# Reading an Antibody Interface, One Swap at a Time

The surface this antibody covers has two characters. One part is strand, with aromatic rings and small side chains interrupted by acidic residues. The other is helical, with a greasy face bordered by charged and polar groups. The heavy chain lies mostly over the strands and the far end of the helical region, while the light chain covers the greasy helical face.

The target is a HicB-like antitoxin domain-containing protein from the Patescibacteria group. HicB antitoxins typically neutralize a partner toxin called HicA.

Target sequence: MVKQLILTTKIWKEGRWFVAYSPEFEVASQGKTKEEAEKNLKIAINLFLETAKKKGTLLQILKESGFIKEKNDWLMPSIIIFPFEVKV

Starting design, heavy and light chains: VH: DVQLQQSGAELVRPGASVKLSCKASGYTFTSPKMHWVKQTPVHGLEWIGAINLDSGNSAYSQKFKGKATKTADKSSSTAYMELRSLTSEDSAVYYCTIYAVSYFGLGYWGQGTLVTVSS VL: DIVMTQSPKSMSMSVGERVTLSCKASENVLNIVSWYQQKPEQSPKLLIYGASNRATGVPDRFTGSGSATDFTLTLSSVQAEDLADYYCGQVLSYPRTFGAGTKLELK

The predicted pose of the binder on its target:
Amino acid sequence: MVKQLILTTKIWKEGRWFVAYSPEFEVASQGKTKEEAEKNLKIAINLFLETAKKKGTLLQILKESGFIKEKNDWLMPSIIIFPFEVKV
Amino acid sequence: DVQLQQSGAELVRPGASVKLSCKASGYTFTSPKMHWVKQTPVHGLEWIGAINLDSGNSAYSQKFKGKATKTADKSSSTAYMELRSLTSEDSAVYYCTIYAVSYFGLGYWGQGTLVTVSS
Amino acid sequence: DIVMTQSPKSMSMSVGERVTLSCKASENVLNIVSWYQQKPEQSPKLLIYGASNRATGVPDRFTGSGSATDFTLTLSSVQAEDLADYYCGQVLSYPRTFGAGTKLELK
């Protein structure tokens, strides 16, 4: 049973829109504000996960997305964030 | 700029296996999954599944479980798909494709590999 | 699986005519729908993403609209180079699914 998932979210602006993206599931959304984009992403992720649960594919998708099962929890994939200097 | 280079056309006999490849370049680290899509005139575009290039774990469409096996070589950014026990129903063009974050969907496509199964 | 139903199956048009293609999802897919153009011997090319956004380089005669379950692709004035098959696809859930396509032909 999956109680809680910790996901990464990348949010940035493209033109007039903010884009929110979950790399673990390859789900994205947009909004006029950062907050709206995040809210829309949560709606999309919930629908994605509910569909996977109803189809019995949730565990397969979690493994494919890099989650690791530890006892009764699923641990997110390892994420490394590091500064990268580039001359523009 | 992401580019996907697929292996060449295959002409094979029924019952054989074939292993297709797709090499990604210009792709760095935001989405390490390779998707595979089958195209026939009768069924159109059908998603076969995806493989996480980092973990090697796969998700499959129910229709293709047992038919297709996906593997990956992370060091070369190459994904493979093996089709086994080939029949005429497996004759198709097979695409690899990658999620394009800026396009909220499958935005980068390989050139396709034609597989022809004939006796 | 989420079924994407496209109509019409094919359409014959004259240059300059307005064309509307339909794509209906069997379940709510939010706005997470793409439209693809595919010419003979070519890979699918992304035209529209997020239901209504044009991909880079796509002419503004292509307009996507819709949400939830009902989606349309409109060409305001068809050109000769627009002859192709057009597919919609949802990228919200697994399996990713596509419509059967609409073939656009000139008279």

Residues are numbered sequentially along each chain, not by an antibody numbering scheme. Every structure and outcome here is computed, and no experiment has tested any of them.

In the starting model, heavy-chain V101 packs against target W12 and Y21, and heavy-chain F104 covers V19, A28, S29 and Q30. Heavy-chain K33 pairs with target E64. Light-chain L30 and L92 sit on the helical patch formed by I43, A44 and L47, and light-chain R96 forms a salt bridge with target E26. Each variant below is compared with the parent sequence, meaning the best design up to that point.

## 1. Light-chain L30Q/N53S

In simulations of the complex, the L30Q/N53S variant is predicted to bind less favorably than the parent sequence, which stays in place. L30, in CDR-L1, packs against target I43, A44 and L47. N53, in CDR-L2, only grazes target Q30. The model places neither new side chain reliably, so their contacts can't be read. Polar glutamine is probably a poor match for a greasy patch, but the two swaps came together and their effects can't be separated.

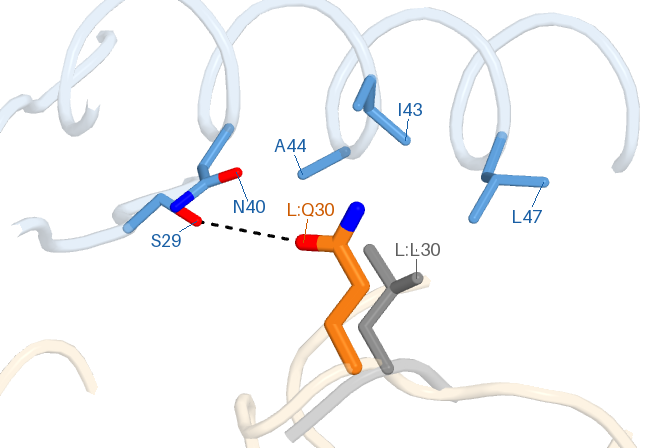
Light-chain L30Q near target S29, N40, I43, A44 and L47, with the old side chain in gray, the new one in orange and target residues in blue. Here and below, any dashes link polar atoms that lie close in one sampled model; some don't hold up in repeat predictions, and the text doesn't count them.

## 2. Heavy-chain S58T

Under S58T, the interface is predicted to become neither stronger nor weaker, and the parent sequence is kept. This CDR-H2 residue lies at the edge of the contact, where serine lightly touches target Q60 and E64 and threonine touches only E64. Elsewhere, heavy-chain K33 loses its salt bridge with E64 and heavy-chain S31 its hydrogen bond to Y21, while light-chain Y94 gains packing on F48. Threonine is only slightly larger than serine and keeps the hydroxyl, which may be why so little changes overall.

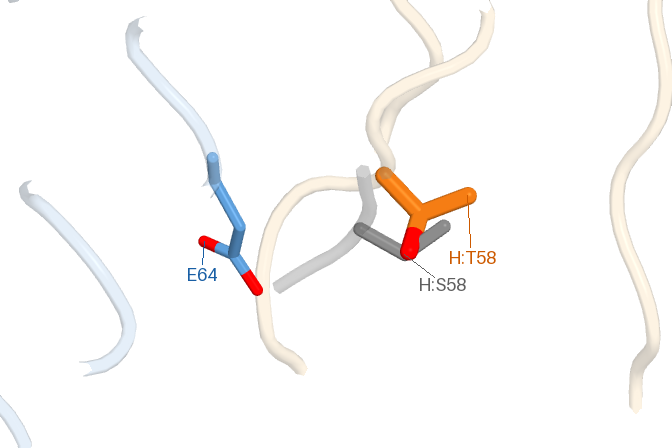
Heavy-chain S58T beside target E64.

## 3. Heavy-chain S31M/V101I

With S31M/V101I, this binder is predicted to grip the target about the same, so the parent sequence does not change. In CDR-H1, S31 hydrogen-bonds to target Y21 and E26, whereas M31 holds no lasting contact. In CDR-H3, I101 packs on W12 and Y21 just as V101 does, as expected for two similar greasy side chains. Heavy-chain K33 also loses its contacts with E64 and S65. The model evidently tolerates these losses, though the pairing could hide a gain from one swap and a cost from the other.

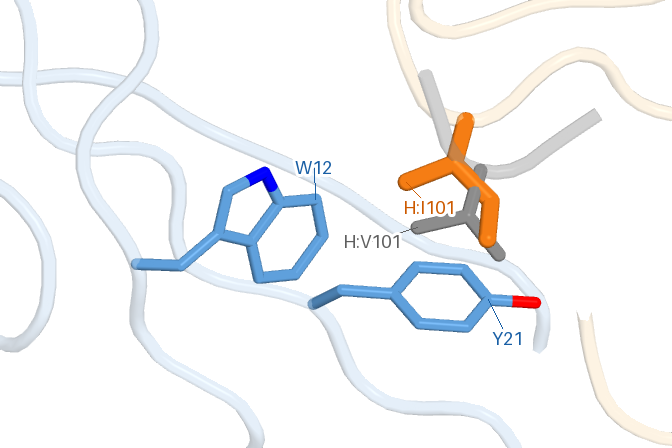
Heavy-chain V101I against target W12 and Y21.

## 4. Heavy-chain S102T

The S102T variant is predicted to bind as favorably as the parent sequence, which carries on unchanged. S102 is in CDR-H3 and hydrogen-bonds to target E14. Threonine still has a hydroxyl, yet in this model it makes only slight contact with E14, and heavy-chain A59 no longer packs on Q60. The loss of a hydrogen bond without a predicted penalty suggests that this one contributes modestly.

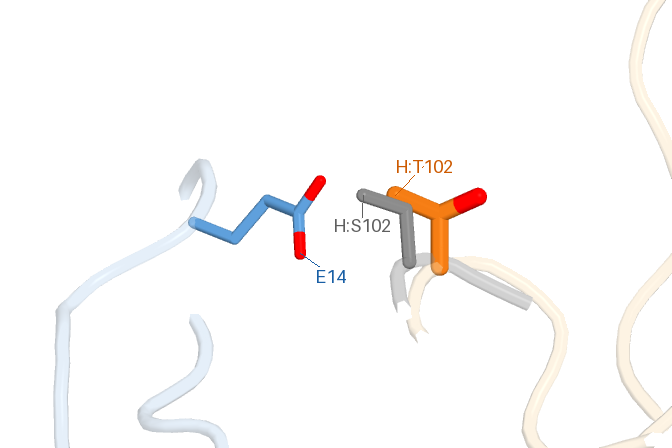
Heavy-chain S102T beside target E14.

## 5. Heavy-chain F104M

Under F104M, the interface is predicted to become stronger, and M104 enters the parent sequence. In CDR-H3, F104 packs on target V19, A28, S29 and Q30. Methionine keeps all of these but V19. Light-chain N53 now hydrogen-bonds to Q30 and light-chain Y94 packs on F48, while heavy-chain S31 and K33 each give up contacts. A plausible reading is that methionine, greasy but more flexible than phenylalanine, suits this strand surface better.

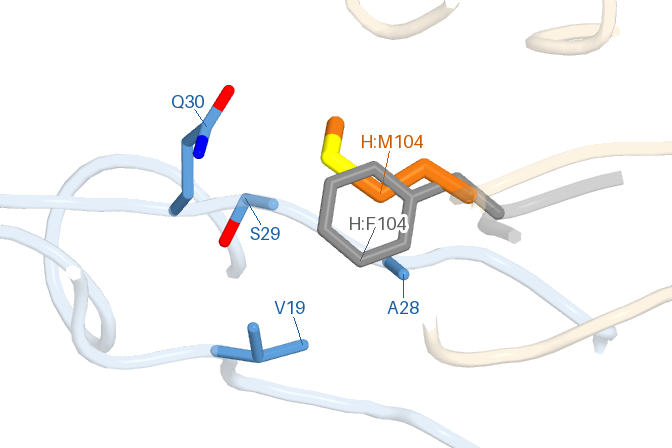
Heavy-chain F104M over target V19, A28, S29 and Q30.

## 6. Light-chain R96S

With R96S, this binder is predicted to grip the target worse, and R96 is retained. In the current parent model, this CDR-L3 arginine hydrogen-bonds to the backbone of target E26. Serine finds no stable partner on the target, probably because it is too short to reach. Heavy-chain K33 regains its hydrogen bond to the backbone of E24 and its salt bridge with E64, but these gains don't make up for the loss in the prediction.

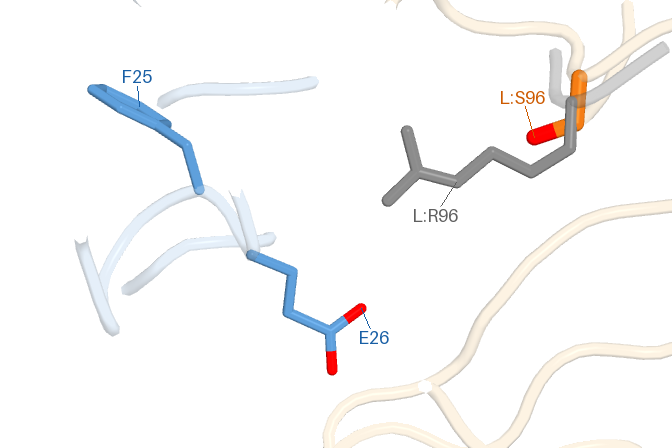
Light-chain R96S near target F25 and E26.

## 7. Heavy-chain N57T

In simulations of the complex, the N57T variant is predicted to bind as favorably as the parent sequence, and N57 remains. Position 57, in CDR-H2, packs on target E64 with either side chain. Heavy-chain K33 gains a hydrogen bond to the backbone of E24, while light-chain S93 loses its packing on T51. Both side chains are small and polar, so a similar result is unsurprising.

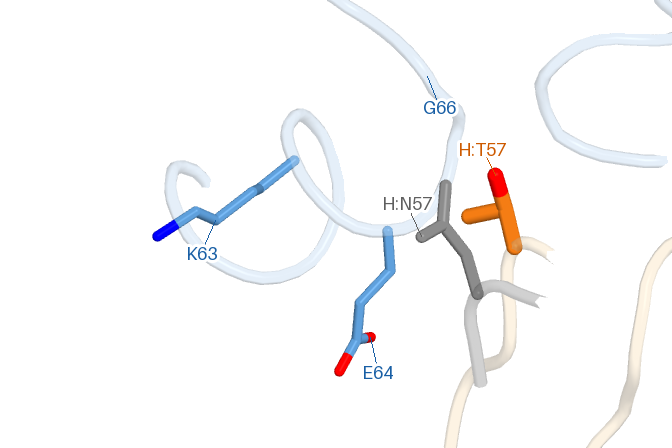
Heavy-chain N57T near target K63, E64 and G66.

## 8. Light-chain L30I/L92P

Under L30I/L92P, the interface is predicted to become far weaker, and both leucines stay. L30, in CDR-L1, and L92, in CDR-L3, lie together on the target's helical face: L30 on I43, A44 and L47, L92 on A44 and L47. The model is unsure where either replacement goes. Proline restricts the backbone and could disturb the loop, whereas isoleucine is a mild change from leucine. Still, the paired result can't assign the damage to one position.

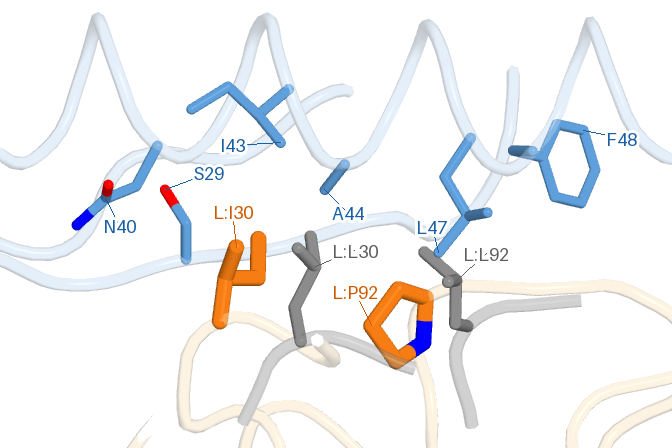
Light-chain L30I/L92P near target S29, N40, I43, A44, L47 and F48.

## 9. Heavy-chain V101P

With V101P, this binder is predicted to grip the target better, and P101 joins the parent sequence. Like the valine before it, this CDR-H3 proline packs on target W12 and Y21. The differences are elsewhere: heavy-chain Y99 now packs on A28, and light-chain Y94 hydrogen-bonds to E26 and, through its own backbone, to K55. Light-chain S93 loses T51. Proline's rigidity may help hold the loop in a favorable shape, though the contacts alone don't prove it.

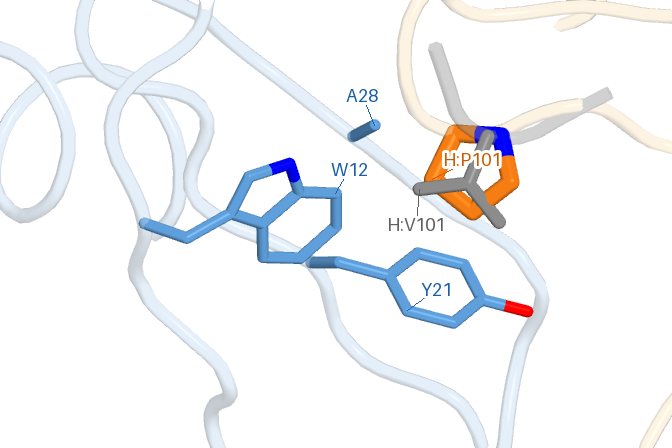
Heavy-chain V101P against target W12, Y21 and A28.

## 10. Heavy-chain P101Y/light-chain L92K

The P101Y/L92K variant is predicted to bind far less favorably than the parent sequence, so neither swap is adopted. P101 packs on target W12 and Y21, and L92 packs on A44 and L47. Neither replacement has a trustworthy position in the model. Lysine puts a positive charge where the surface is greasy, a likely mismatch, but the bulkier tyrosine could also contribute. This variant cannot tell them apart.

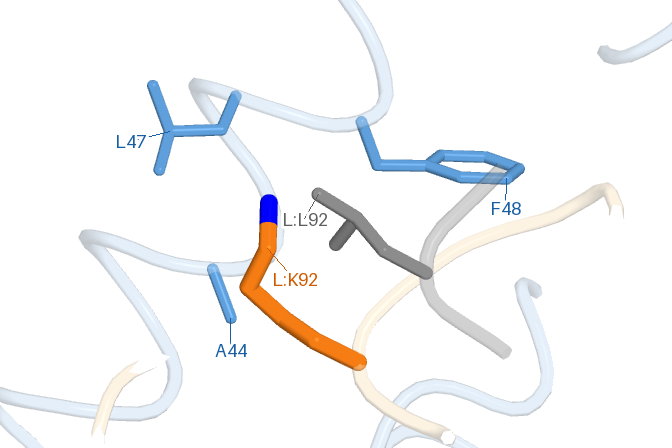
Light-chain L92K near target A44, L47 and F48.

## 11. Heavy-chain Y99F

Under Y99F, the interface is predicted to become neither stronger nor weaker, and Y99 stays in the parent sequence. This CDR-H3 tyrosine packs on target Y21, E26 and A28 and hydrogen-bonds to the backbone of E26 and A28. Phenylalanine has no hydroxyl and loses those hydrogen bonds, but still packs on all three residues and adds V27. Heavy-chain K33 also gains a hydrogen bond to the backbone of E24. The shared aromatic ring probably does most of the work here.

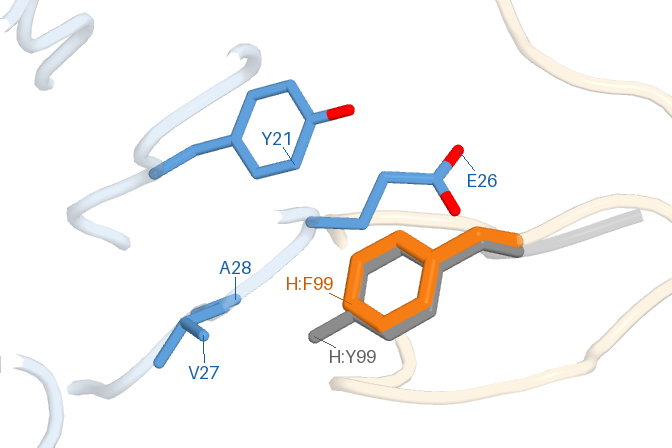
Heavy-chain Y99F among target Y21, E26, V27 and A28.

## 12. Heavy-chain Y99L/light-chain L92A

With Y99L/L92A, this binder is predicted to grip the target far worse, and the parent sequence stands. L99 is greasy but not aromatic, and it packs only on target E26, losing Y21 and A28. A92 just grazes F48, where L92 packed on A44 and L47. Heavy-chain P101 also loses W12 and Y21, partly replaced by heavy-chain Y103, and heavy-chain S102 loses E14. Both new side chains are smaller and cover less, but their shares of the loss remain unknown.

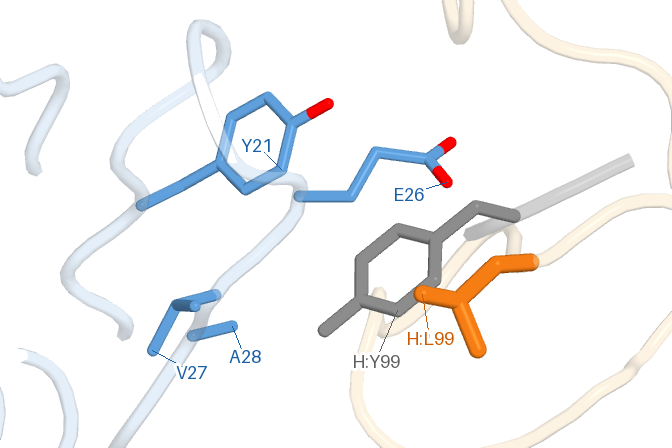
Heavy-chain Y99L among target Y21, E26, V27 and A28.

## 13. Heavy-chain Y99Q

In simulations of the complex, the Y99Q variant is predicted to bind far less favorably than the parent sequence, and Y99 is kept. This swap stands alone, so the predicted loss belongs to position 99. Glutamine can still form hydrogen bonds but has no aromatic ring to pack on target Y21, E26 and A28. The model can't settle its position. Set beside Y99F, the result suggests that the ring matters more than polarity.

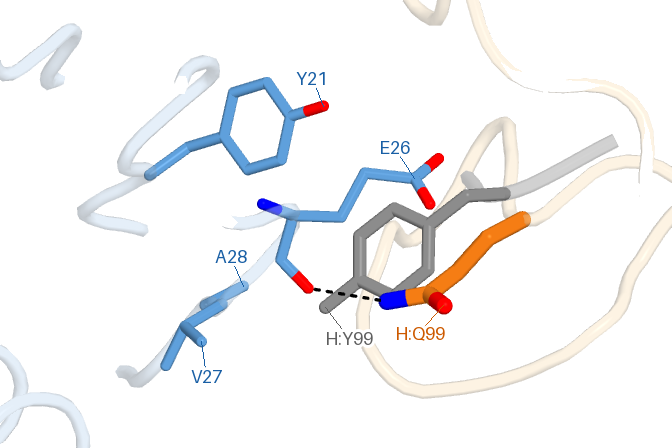
Heavy-chain Y99Q among target Y21, E26, V27 and A28.

## 14. Heavy-chain N57L

Under N57L, the interface is predicted to become stronger, and L57 is carried forward. In CDR-H2, N57 lightly touches target K63, E64, S65 and G66, and leucine touches the same group without K63. Heavy-chain K33 gains a hydrogen bond to the backbone of E24, while heavy-chain M104 loses its packing on S29. These small changes don't clearly explain the predicted improvement. Leucine's greasier character may help at this edge, but that remains tentative.

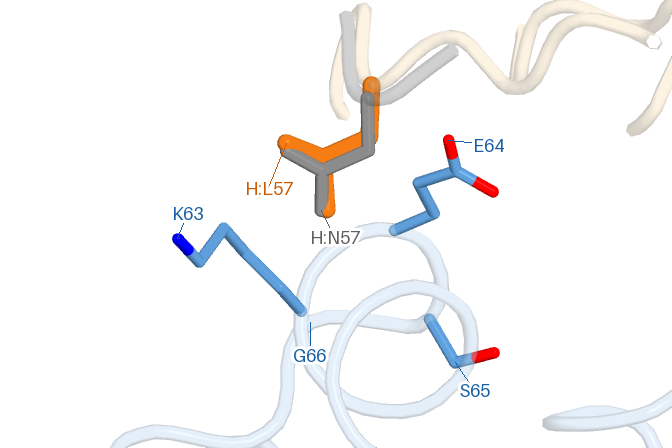
Heavy-chain N57L near target K63, E64, S65 and G66.

## 15. Heavy-chain M104S

With M104S, this binder is predicted to grip the target worse, and M104 holds its place. Methionine packs on target A28 and Q30. Serine keeps the packing on A28 and hydrogen-bonds to Q30, but light-chain N53 loses its own hydrogen bond to Q30. The new polar contact evidently doesn't compensate, probably because serine offers much less greasy surface than methionine.

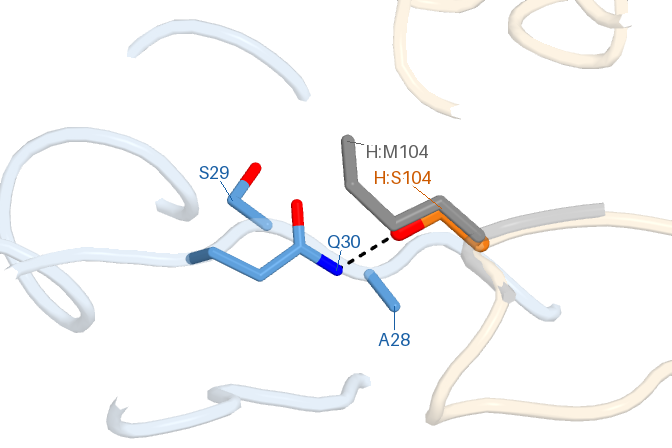
Heavy-chain M104S near target A28, S29 and Q30.

## 16. Heavy-chain Y99D/light-chain Y49L

The Y99D/Y49L variant is predicted to bind far less favorably than the parent sequence, which is left as it was. Y99 packs on target Y21, E26 and A28 and hydrogen-bonds to the backbone of E26 and A28, while framework residue Y49 only brushes Q30. Neither replacement is placed with confidence. Aspartate removes the ring and brings a negative charge near acidic E26, a likely problem, although Y49L may also play a part.

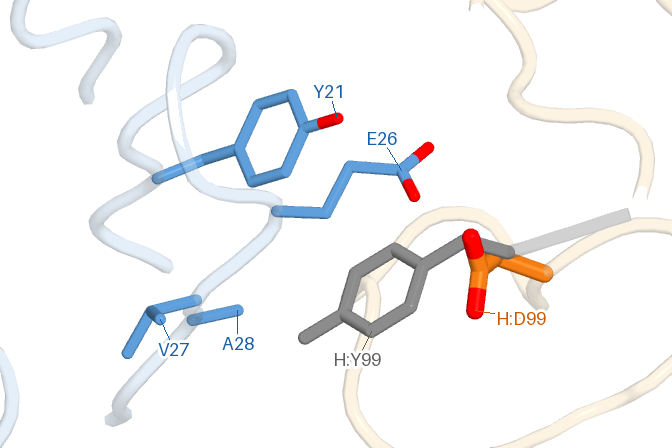
Heavy-chain Y99D laid onto the earlier design's pose, with target Y21, E26, V27 and A28.

## 17. Light-chain I32L/Y94R

Under I32L/Y94R, the interface is predicted to become stronger, and both swaps are accepted. At position 32, in CDR-L1, either side chain lightly touches target V27, A28 and A44. In CDR-L3, Y94 hydrogen-bonds to the backbone of F25 and packs on F48. R94 instead hydrogen-bonds to the backbone of E24 and to S65, and packs on both F48 and I61. The hydrogen bond from its own backbone to K55 persists. Arginine's length probably lets it reach more partners, though I32L could contribute too.

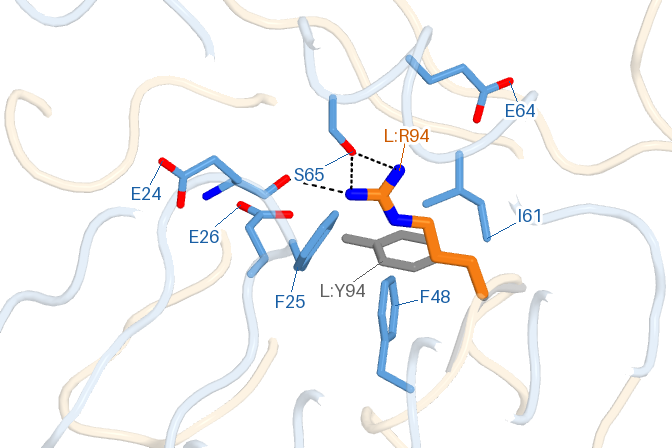
Light-chain Y94R among target E24, F25, E26, F48, I61, E64 and S65.

## The resulting design

The best design carries heavy-chain N57L/V101P/F104M and light-chain I32L/Y94R, and is predicted to bind far more favorably than the starting design.

Final design, heavy and light chains: VH: DVQLQQSGAELVRPGASVKLSCKASGYTFTSPKMHWVKQTPVHGLEWIGAINLDSGLSAYSQKFKGKATKTADKSSSTAYMELRSLTSEDSAVYYCTIYAPSYMGLGYWGQGTLVTVSS VL: DIVMTQSPKSMSMSVGERVTLSCKASENVLNLVSWYQQKPEQSPKLLIYGASNRATGVPDRFTGSGSATDFTLTLSSVQAEDLADYYCGQVLSRPRTFGAGTKLELK

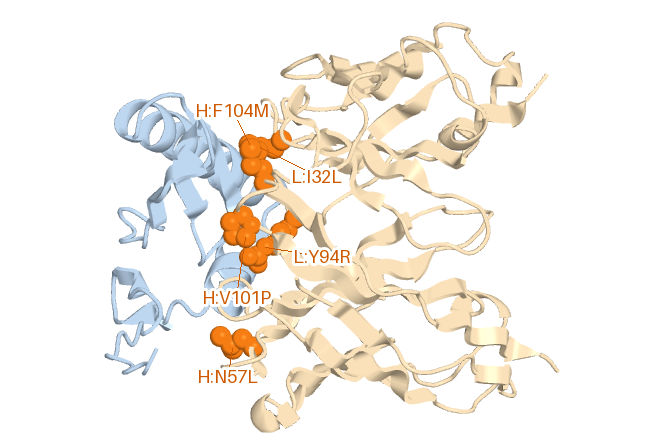
The whole final complex, with the target in pale blue, the binder in pale orange and side chains that differ from the start as orange spheres.

## What this target wants from a binder

The predictions favor an aromatic side chain at heavy-chain 99, against target Y21, E26 and A28. Phenylalanine is predicted to do as well as tyrosine, while glutamine alone is predicted to be far worse. Leucine and aspartate also fare far worse in the model, though each came with a second swap. Beside it, heavy-chain 101 favors compact proline against W12 and Y21. Valine is workable, isoleucine shows no net change alongside S31M, and tyrosine was tried only in a failing pair.

At heavy-chain 104, the predictions prefer flexible, greasy methionine to phenylalanine, and rank serine below methionine. At the CDR-H2 edge, leucine at heavy-chain 57 is favored over asparagine, for reasons the contacts leave unclear.

On the light chain, leucines at 30 and 92 cover the greasy helical patch around A44 and L47. Every variant that changed either one is predicted to be worse, so keeping both is prudent, but all those variants carried two swaps and neither position has been isolated. Light-chain R96 is better supported: replacing it with serine alone weakens the predicted interface. Arginine at light-chain 94 looks favorable for its reach to E24, I61 and S65, with the caveat that I32L arrived with it.

The main things to avoid, as the predictions have it, are losing the ring at heavy-chain 99, shortening light-chain R96 and trimming the greasy side chain at heavy-chain 104. Polar or charged replacements on the helical patch also look risky. By contrast, heavy-chain S58T and S102T make no predicted difference, so not every contact at this interface carries equal weight.